The target is a pyridoxamine 5'-phosphate oxidase from Actinomycetes. The site lies mainly on its β-strands and adjoining loops, where nonpolar side chains sit among polar and charged ones.

Target sequence: MKLEILGAGECFRLLGTAELGRIAYTDEALPAVVPVNFVLHNRCIVFRTGEGGKLTAAVRNAVVAFEADDFDARARTGWSVTAVGYARVVRGSVERAELAGLGLRPWAPGKQGDFVVIVPEILQGRRIPDPGRPAVNGHSGNPLRQEQFGDRSPWRRGDG

Starting design, a 63-residue helical minibinder: SRAEREMKALEKGFEELAKEMREEDGDTDEEVEERYKKNRRALLYIFLGLGIIDREEFEDYLS

The predicted pose of the binder on its target:
Amino acid sequence: MKLEILGAGECFRLLGTAELGRIAYTDEALPAVVPVNFVLHNRCIVFRTGEGGKLTAAVRNAVVAFEADDFDARARTGWSVTAVGYARVVRGSVERAELAGLGLRPWAPGKQGDFVVIVPEILQGRRIPDPGRPAVNGHSGNPLRQEQFGDRSPWRRGDG
Amino acid sequence: SRAEREMKALEKGFEELAKEMREEDGDTDEEVEERYKKNRRALLYIFLGLGIIDREEFEDYLS
């Protein structure tokens, strides 16, 4: 079964169906990967850090990768979406209040941590389709039909 | 090429971030430059892993 490359719109739709992802970042020259509970809000990935600030400091203004997936190991089907962008720490009280209304809880219970926002600059998604999934339009000789099919690029620039 | 467009876009993104680092966070020029170097290196590894650049392009950009 061939991997299906997803357009940006489908990537955002799939991200909206997941609650757990992973942040890959660099911590003092070493790679690090940590799980986060996240929400998709205004086409941005939002998560909370725990108190103590170590993750916040490591990702503040850094290039990070974020990945979420949902695979059925028995059926060997599923999807994966990776986003690359800069992580920013939310500082303003108005924005913090807006994000607090999203129902996002810290990974660990305890004192309130920081909100971190990742603006996806690059978005790449792949799917292993179910065997019965219909093929995407590929028999027509009309290039305009192919170009009008949603954003086929993995890049985020399909929807402003 | 795809690689060239993505590299240019991310450089532009860092220029905007650097402005915020200086103005909002009070970072020094040295702190901004250090973040730039870290971000660029991390980006090149991520691009390689995502297939945006190949190994030859990665080595060229890294050097």

All structures and outcomes described here are inferred by computation, and none has been observed in an experiment. Each variant is made from the running best, initially the starting design, and is compared with it.

Variant 1 is Glu6→Val + Asn39→Tyr. Binder Glu6, in helix 1, rests on target Ile122. Asn39, in helix 2, hydrogen-bonds to the backbone of target Asn61 and Val63 and touches Ala62, Val63 and Tyr86. The variant is inferior by the score and cannot be placed reliably on the target. A bulky tyrosine probably cannot reproduce the amide's hydrogen bonds, although either change could be responsible.

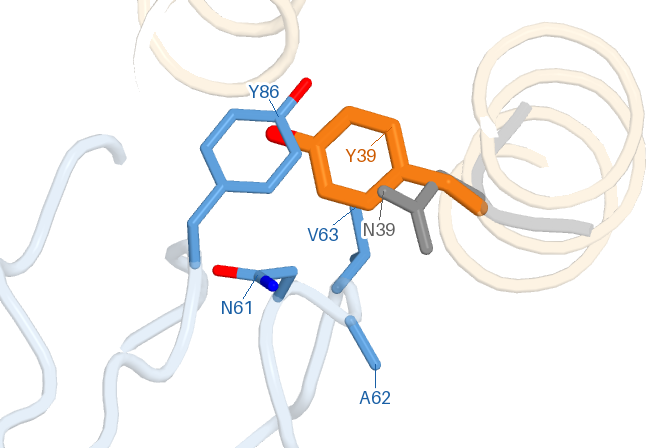
Asn39→Tyr is laid onto the earlier design's pose near target Asn61, Ala62, Val63 and Tyr86, with the old side chain gray, the new one orange and target residues blue. Here and below, any dashes link polar atoms that lie close in one sampled model; some don't hold up in repeat predictions, and the text doesn't count them.

Variant 2, Phe14→Tyr + Asp27→Thr, alters a helix 1 ring that lies against target Tyr86 and a loop carboxylate paired with target Arg60. By the score it is inferior, and its binding mode is uncertain. Threonine cannot keep the salt bridge, and the added tyrosine hydroxyl may be costly to bury, but these effects are not separated.

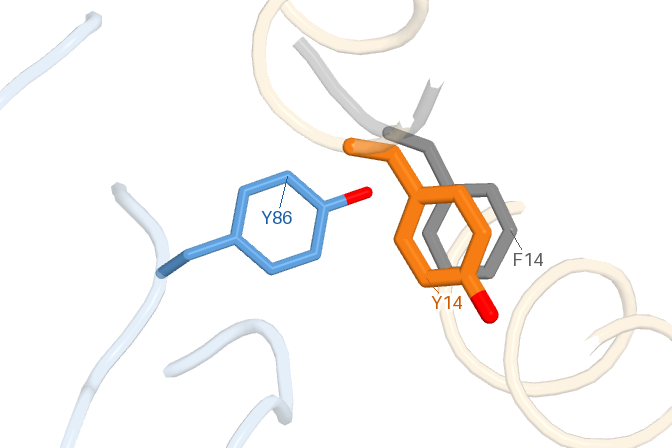
Phe14→Tyr is shown with target Tyr86.

Variant 3 is Ala9→Leu + Leu10→Glu, both in helix 1. Ala9 has no persistent target contact, while Leu10 touches target Glu121 and makes a backbone hydrogen bond to target Tyr86. This pair also proves inferior, with no dependable model of the complex. Placing a carboxylate beside target Glu121 could cause repulsion, though Leu9 may contribute as well.

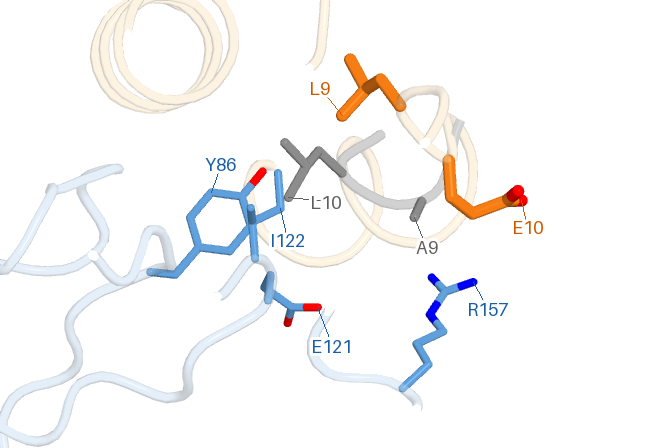
Ala9→Leu + Leu10→Glu is laid onto the earlier design's pose beside target Tyr86, Glu121 and Ile122.

Variant 4 combines Asp25→Thr + Arg35→His. Asp25, in helix 1, forms salt bridges with target Arg60 and Arg91, and Arg35, in helix 2, lies along target Asn61 and Ala62. The result is inferior by the score, and the binder's position is unresolved. Removing the charge that faces two arginines is a plausible cause, as is the shorter reach of histidine.

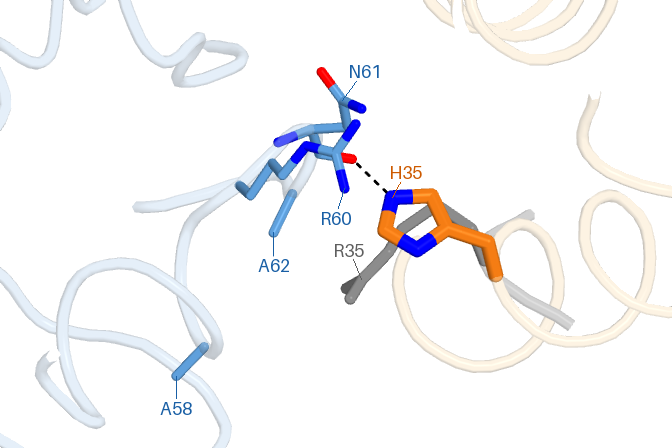
Arg35→His is shown with target Ala58, Arg60, Asn61 and Ala62.

Variant 5 carries Leu17→Phe alone, at a helix 1 position that touches target Asn61 and Tyr86. It is inferior to the running best, and no trustworthy arrangement of the two chains emerges. The rigid ring probably fits this spot less well than leucine does.

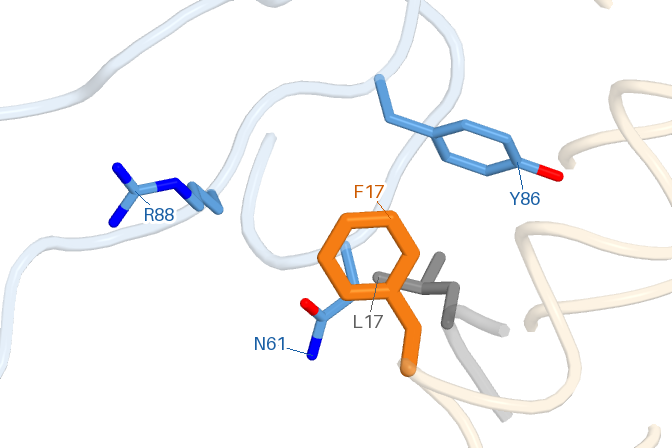
Leu17→Phe is shown with target Asn61, Tyr86 and Arg88.

Variant 6, Ile46→Arg, replaces a helix 2 side chain seated on target Ala65 and Val84. The score marks it as inferior, and its placement is again uncertain. This nonpolar patch likely offers little to compensate for stripping water from a charged group.

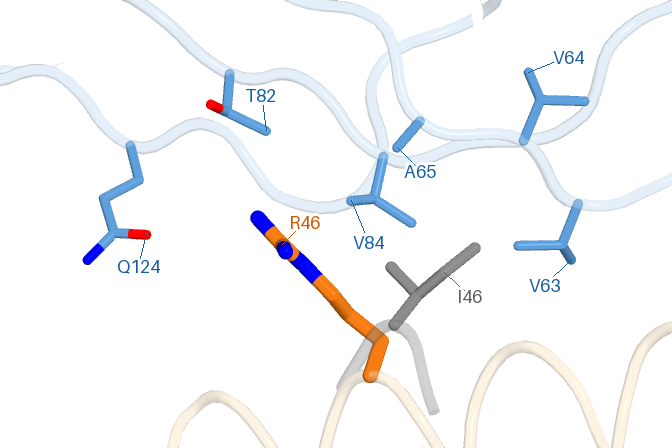
Ile46→Arg is shown with target Val63, Ala65, Thr82 and Val84.

Variant 7 is Ala9→Asn + Ile46→Tyr, changing the noncontacting alanine and the same isoleucine over target Ala65 and Val84. It is about level with the starting design, which remains the running best. Tyr46 covers target Val63, Ala65 and Val84, and Asn9 only grazes target Glu121. The binder shifts, bringing its Ala42 onto target Val63, while its Glu6, Leu10 and Leu50 lose packing against target Ile122, Glu121 and Thr82, respectively. The patch seems to tolerate an aromatic ring, with local gains offset elsewhere.

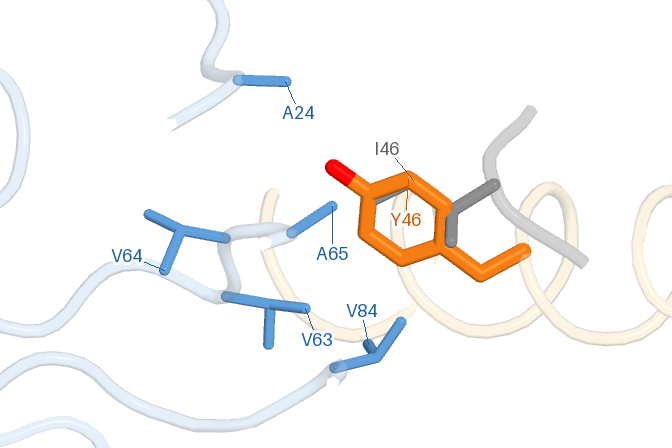
Ile46→Tyr is shown with target Val63, Ala65 and Val84.

Variant 8, Glu6→Asp, shortens the acidic side chain resting on target Ile122. It is superior by the score and becomes the running best. Asp6 keeps that contact, and binder Leu10 gains packing against target Tyr86. The shorter side chain may let helix 1 settle more favorably without altering its charge.

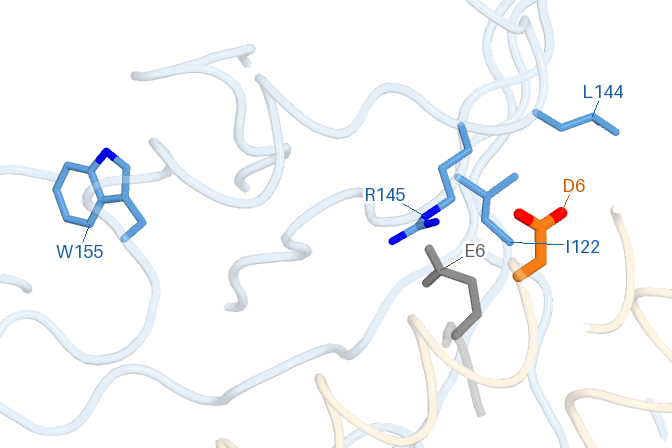
Glu6→Asp is shown with target Ile122, Leu144, Arg145 and Trp155.

Variant 9 introduces Ala9→Lys where the alanine still makes no lasting contact. It is superior by a wide margin, and Lys9 is carried forward. The lysine reaches target Ile122, probably laying its methylene groups on the nonpolar side chain while its amine stays solvated. Nearby target Glu121 might also favor a positive charge, although no salt bridge is modelled.

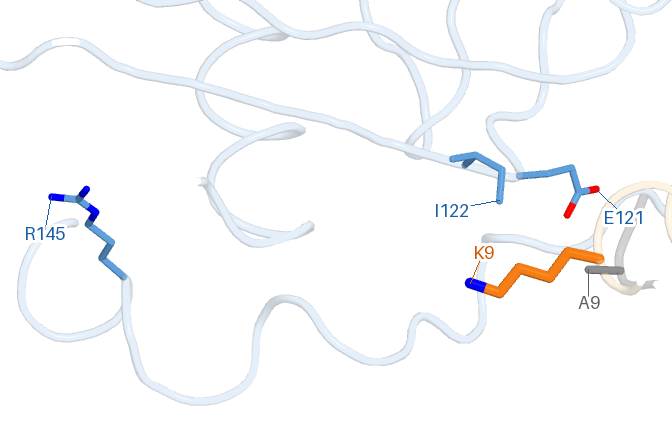
Ala9→Lys is shown with target Glu121, Ile122 and Arg145.

In variant 10, Leu17→Asn puts an amide in place of the leucine against target Asn61 and Tyr86. The variant is far inferior by the score. Asn17 touches both residues and adds a hydrogen bond to Asn61, but binder Leu10 loses a contact it had acquired with target Ile122, and binder Asn39 no longer packs against target Tyr86. The new bond apparently does not repay the loss of leucine's nonpolar surface.

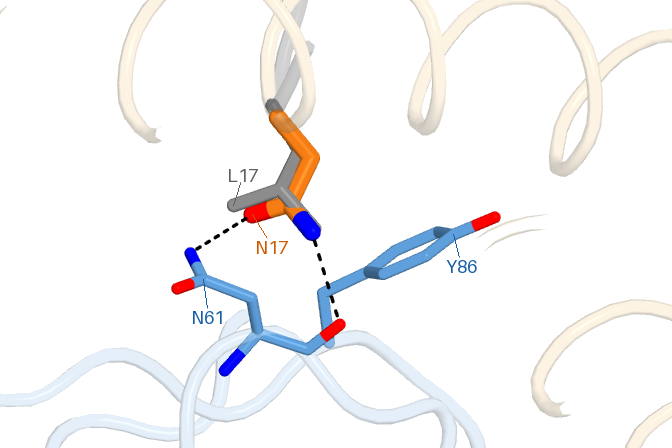
Leu17→Asn is shown with target Asn61 and Tyr86.

Variant 11 is Gly13→Pro + Glu57→Gln. Gly13, in helix 1, just brushes target Tyr86 and Glu121, and Glu57, in helix 3, has no regular partner on the target. The pair is superior by the score, and both changes enter the running best. Pro13 now sits against both target residues, while Gln57 remains unengaged. The proline ring may fill a gap well enough to outweigh its usual cost in a helix, but its effect cannot be separated from that of removing a negative charge.

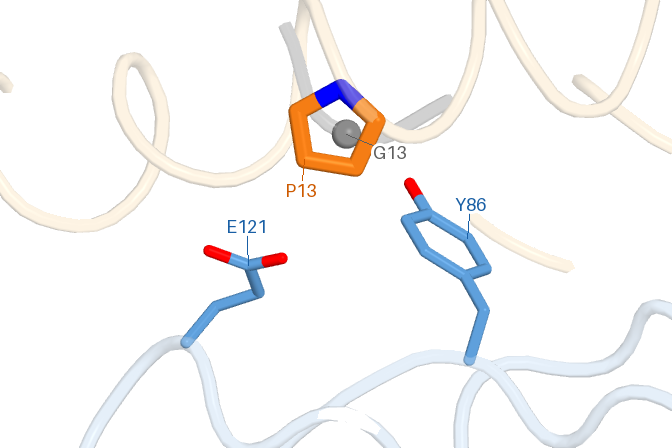
Gly13→Pro is shown with target Tyr86 and Glu121.

Variant 12, Leu17→Phe + Arg35→Lys, changes two residues that touch target Asn61, the leucine also meeting target Tyr86 and the arginine target Ala62. By the score it is greatly inferior. Phe17 keeps leucine's partners and adds target Arg88, Lys35 touches Asn61 and hydrogen-bonds to the backbone of target Arg60, and binder Glu24 pairs with target Arg91. However, binder Pro13 and Met21 lose their packing with target Glu121 and Asn61, respectively. The ring may displace its neighbors, which would agree with variant 5, though the lysine could share the blame.

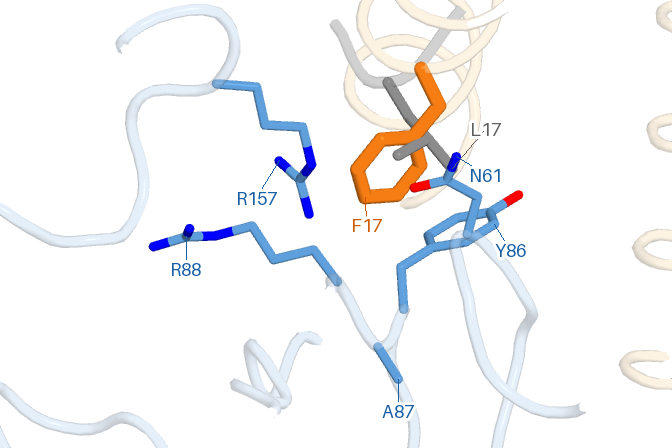
Leu17→Phe is shown with target Asn61, Tyr86, Ala87 and Arg88.

Variant 13 is Asp27→Ser. This loop aspartate pairs with target Arg60 in the starting design but has no stable target contact in the running best. The variant turns out far inferior. Ser27 makes no stable contact either, so the contacts do not explain the result.

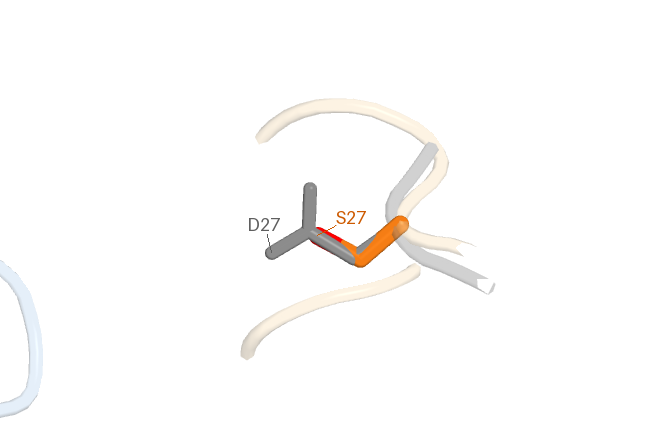
Asp27→Ser is shown with the old binder laid onto the new pose and no target residue close enough to draw.

Variant 14, Arg35→Gln, neutralizes the side chain lying along target Asn61 and Ala62. The score is essentially unchanged, and the running best keeps Arg35. Gln35 touches Asn61 and hydrogen-bonds to its backbone, perhaps making up for the missing Ala62 contact. A positive charge appears dispensable here.

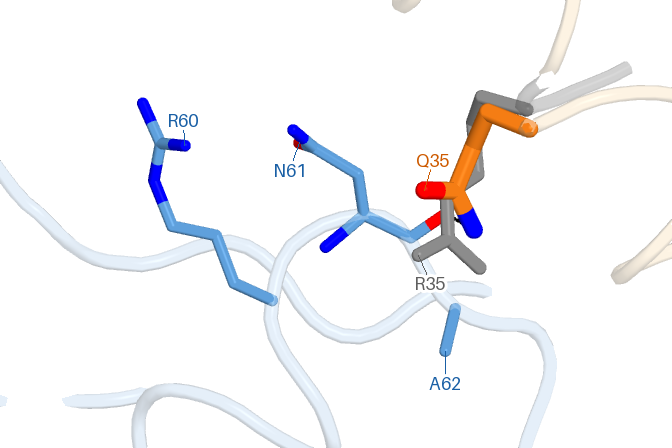
Arg35→Gln is shown with target Arg60, Asn61 and Ala62.

Variant 15 is Leu10→Met + Phe14→Trp. Leu10 at this stage touches target Tyr86, Glu121 and Ile122 and has its backbone hydrogen bond to Tyr86, which Phe14 also contacts. The variant is superior by the score and takes over as the running best. Met10 retains the hydrogen bond and lies across target Gly85, Tyr86 and Glu121, Trp14 stays on Tyr86, and binder Asp27 regains its salt bridge with target Arg60. A flexible methionine and a broader ring may enclose the tyrosine better, though neither is tested alone.

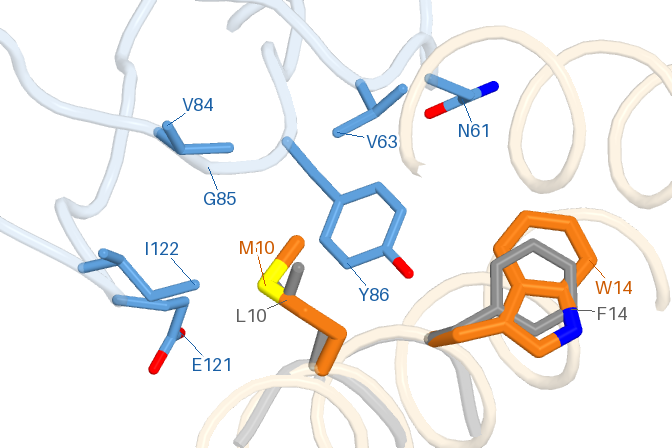
Leu10→Met + Phe14→Trp is shown with target Gly85, Tyr86, Glu121 and Ile122.

Variant 16 joins Asp27→Ser + Arg35→Gln, with Asp27 now paired to target Arg60 and Arg35 still against target Asn61 and Ala62. It is comparable to the running best by the score and is not adopted. Gln35 again touches Asn61 and bonds to its backbone, while Ser27 has no lasting contact and binder Asp25 also loses its bridge to Arg60. The contacts leave unexplained why serine is tolerated here yet so costly in variant 13. Either the glutamine or the altered helix 1 could matter.

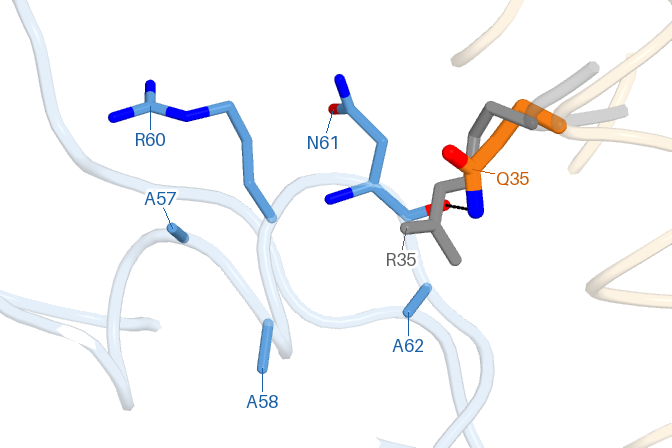
Arg35→Gln is shown with target Ala58, Arg60, Asn61 and Ala62.

The overall best is variant 15, which carries Glu6→Asp + Ala9→Lys + Leu10→Met + Gly13→Pro + Phe14→Trp + Glu57→Gln. It is far superior to the starting design by the score, and its interface is predicted with confidence.

Final sequence: SRAERDMKKMEKPWEELAKEMREEDGDTDEEVEERYKKNRRALLYIFLGLGIIDREQFEDYLS

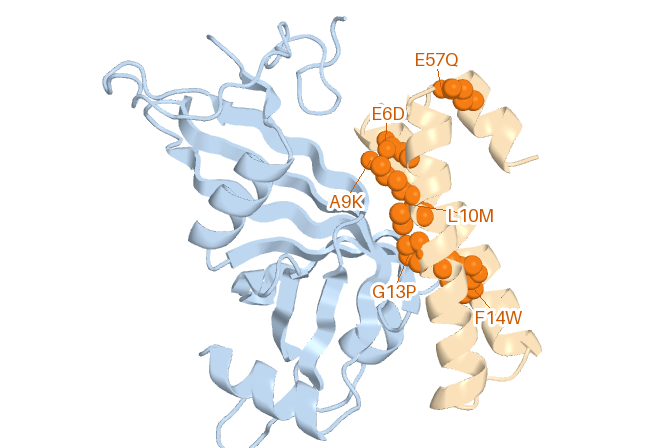
The whole final complex is shown with the target pale blue, the binder pale orange and the side chains that differ from the start as orange spheres.

The predictions favor a binder whose first helix fits closely around target Tyr86 and Ile122. Against Ile122, they prefer the shorter acid at binder position 6 and a long lysine at 9, the two improvements isolated by single changes. Around Tyr86, they favor the largely nonpolar set of binder Met10, Pro13 and Trp14, each supported only as part of a pair. Position 17 suits a medium aliphatic side chain, leucine, which joins binder Met21 against target Asn61.

In helix 2, the favored design keeps the Asn39 amide bonded to the backbone of target Asn61 and Val63. Its nonpolar Leu43, Ile46, Phe47 and Leu50 cover the strand surface formed by target Val63, Ala65, Thr82, Val84 and Ile122, and position 35 accepts arginine or glutamine. Binder Asp25 and Asp27 are worth keeping opposite the target's Arg60 and Arg91, although the value of Asp27 depends on context. The predictions argue against asparagine or phenylalanine at 17 and arginine at 46 and, less certainly, against glutamate at 10 and tyrosine at 39. They also give no advantage here to changes that add contacts while disturbing the packing of neighboring residues.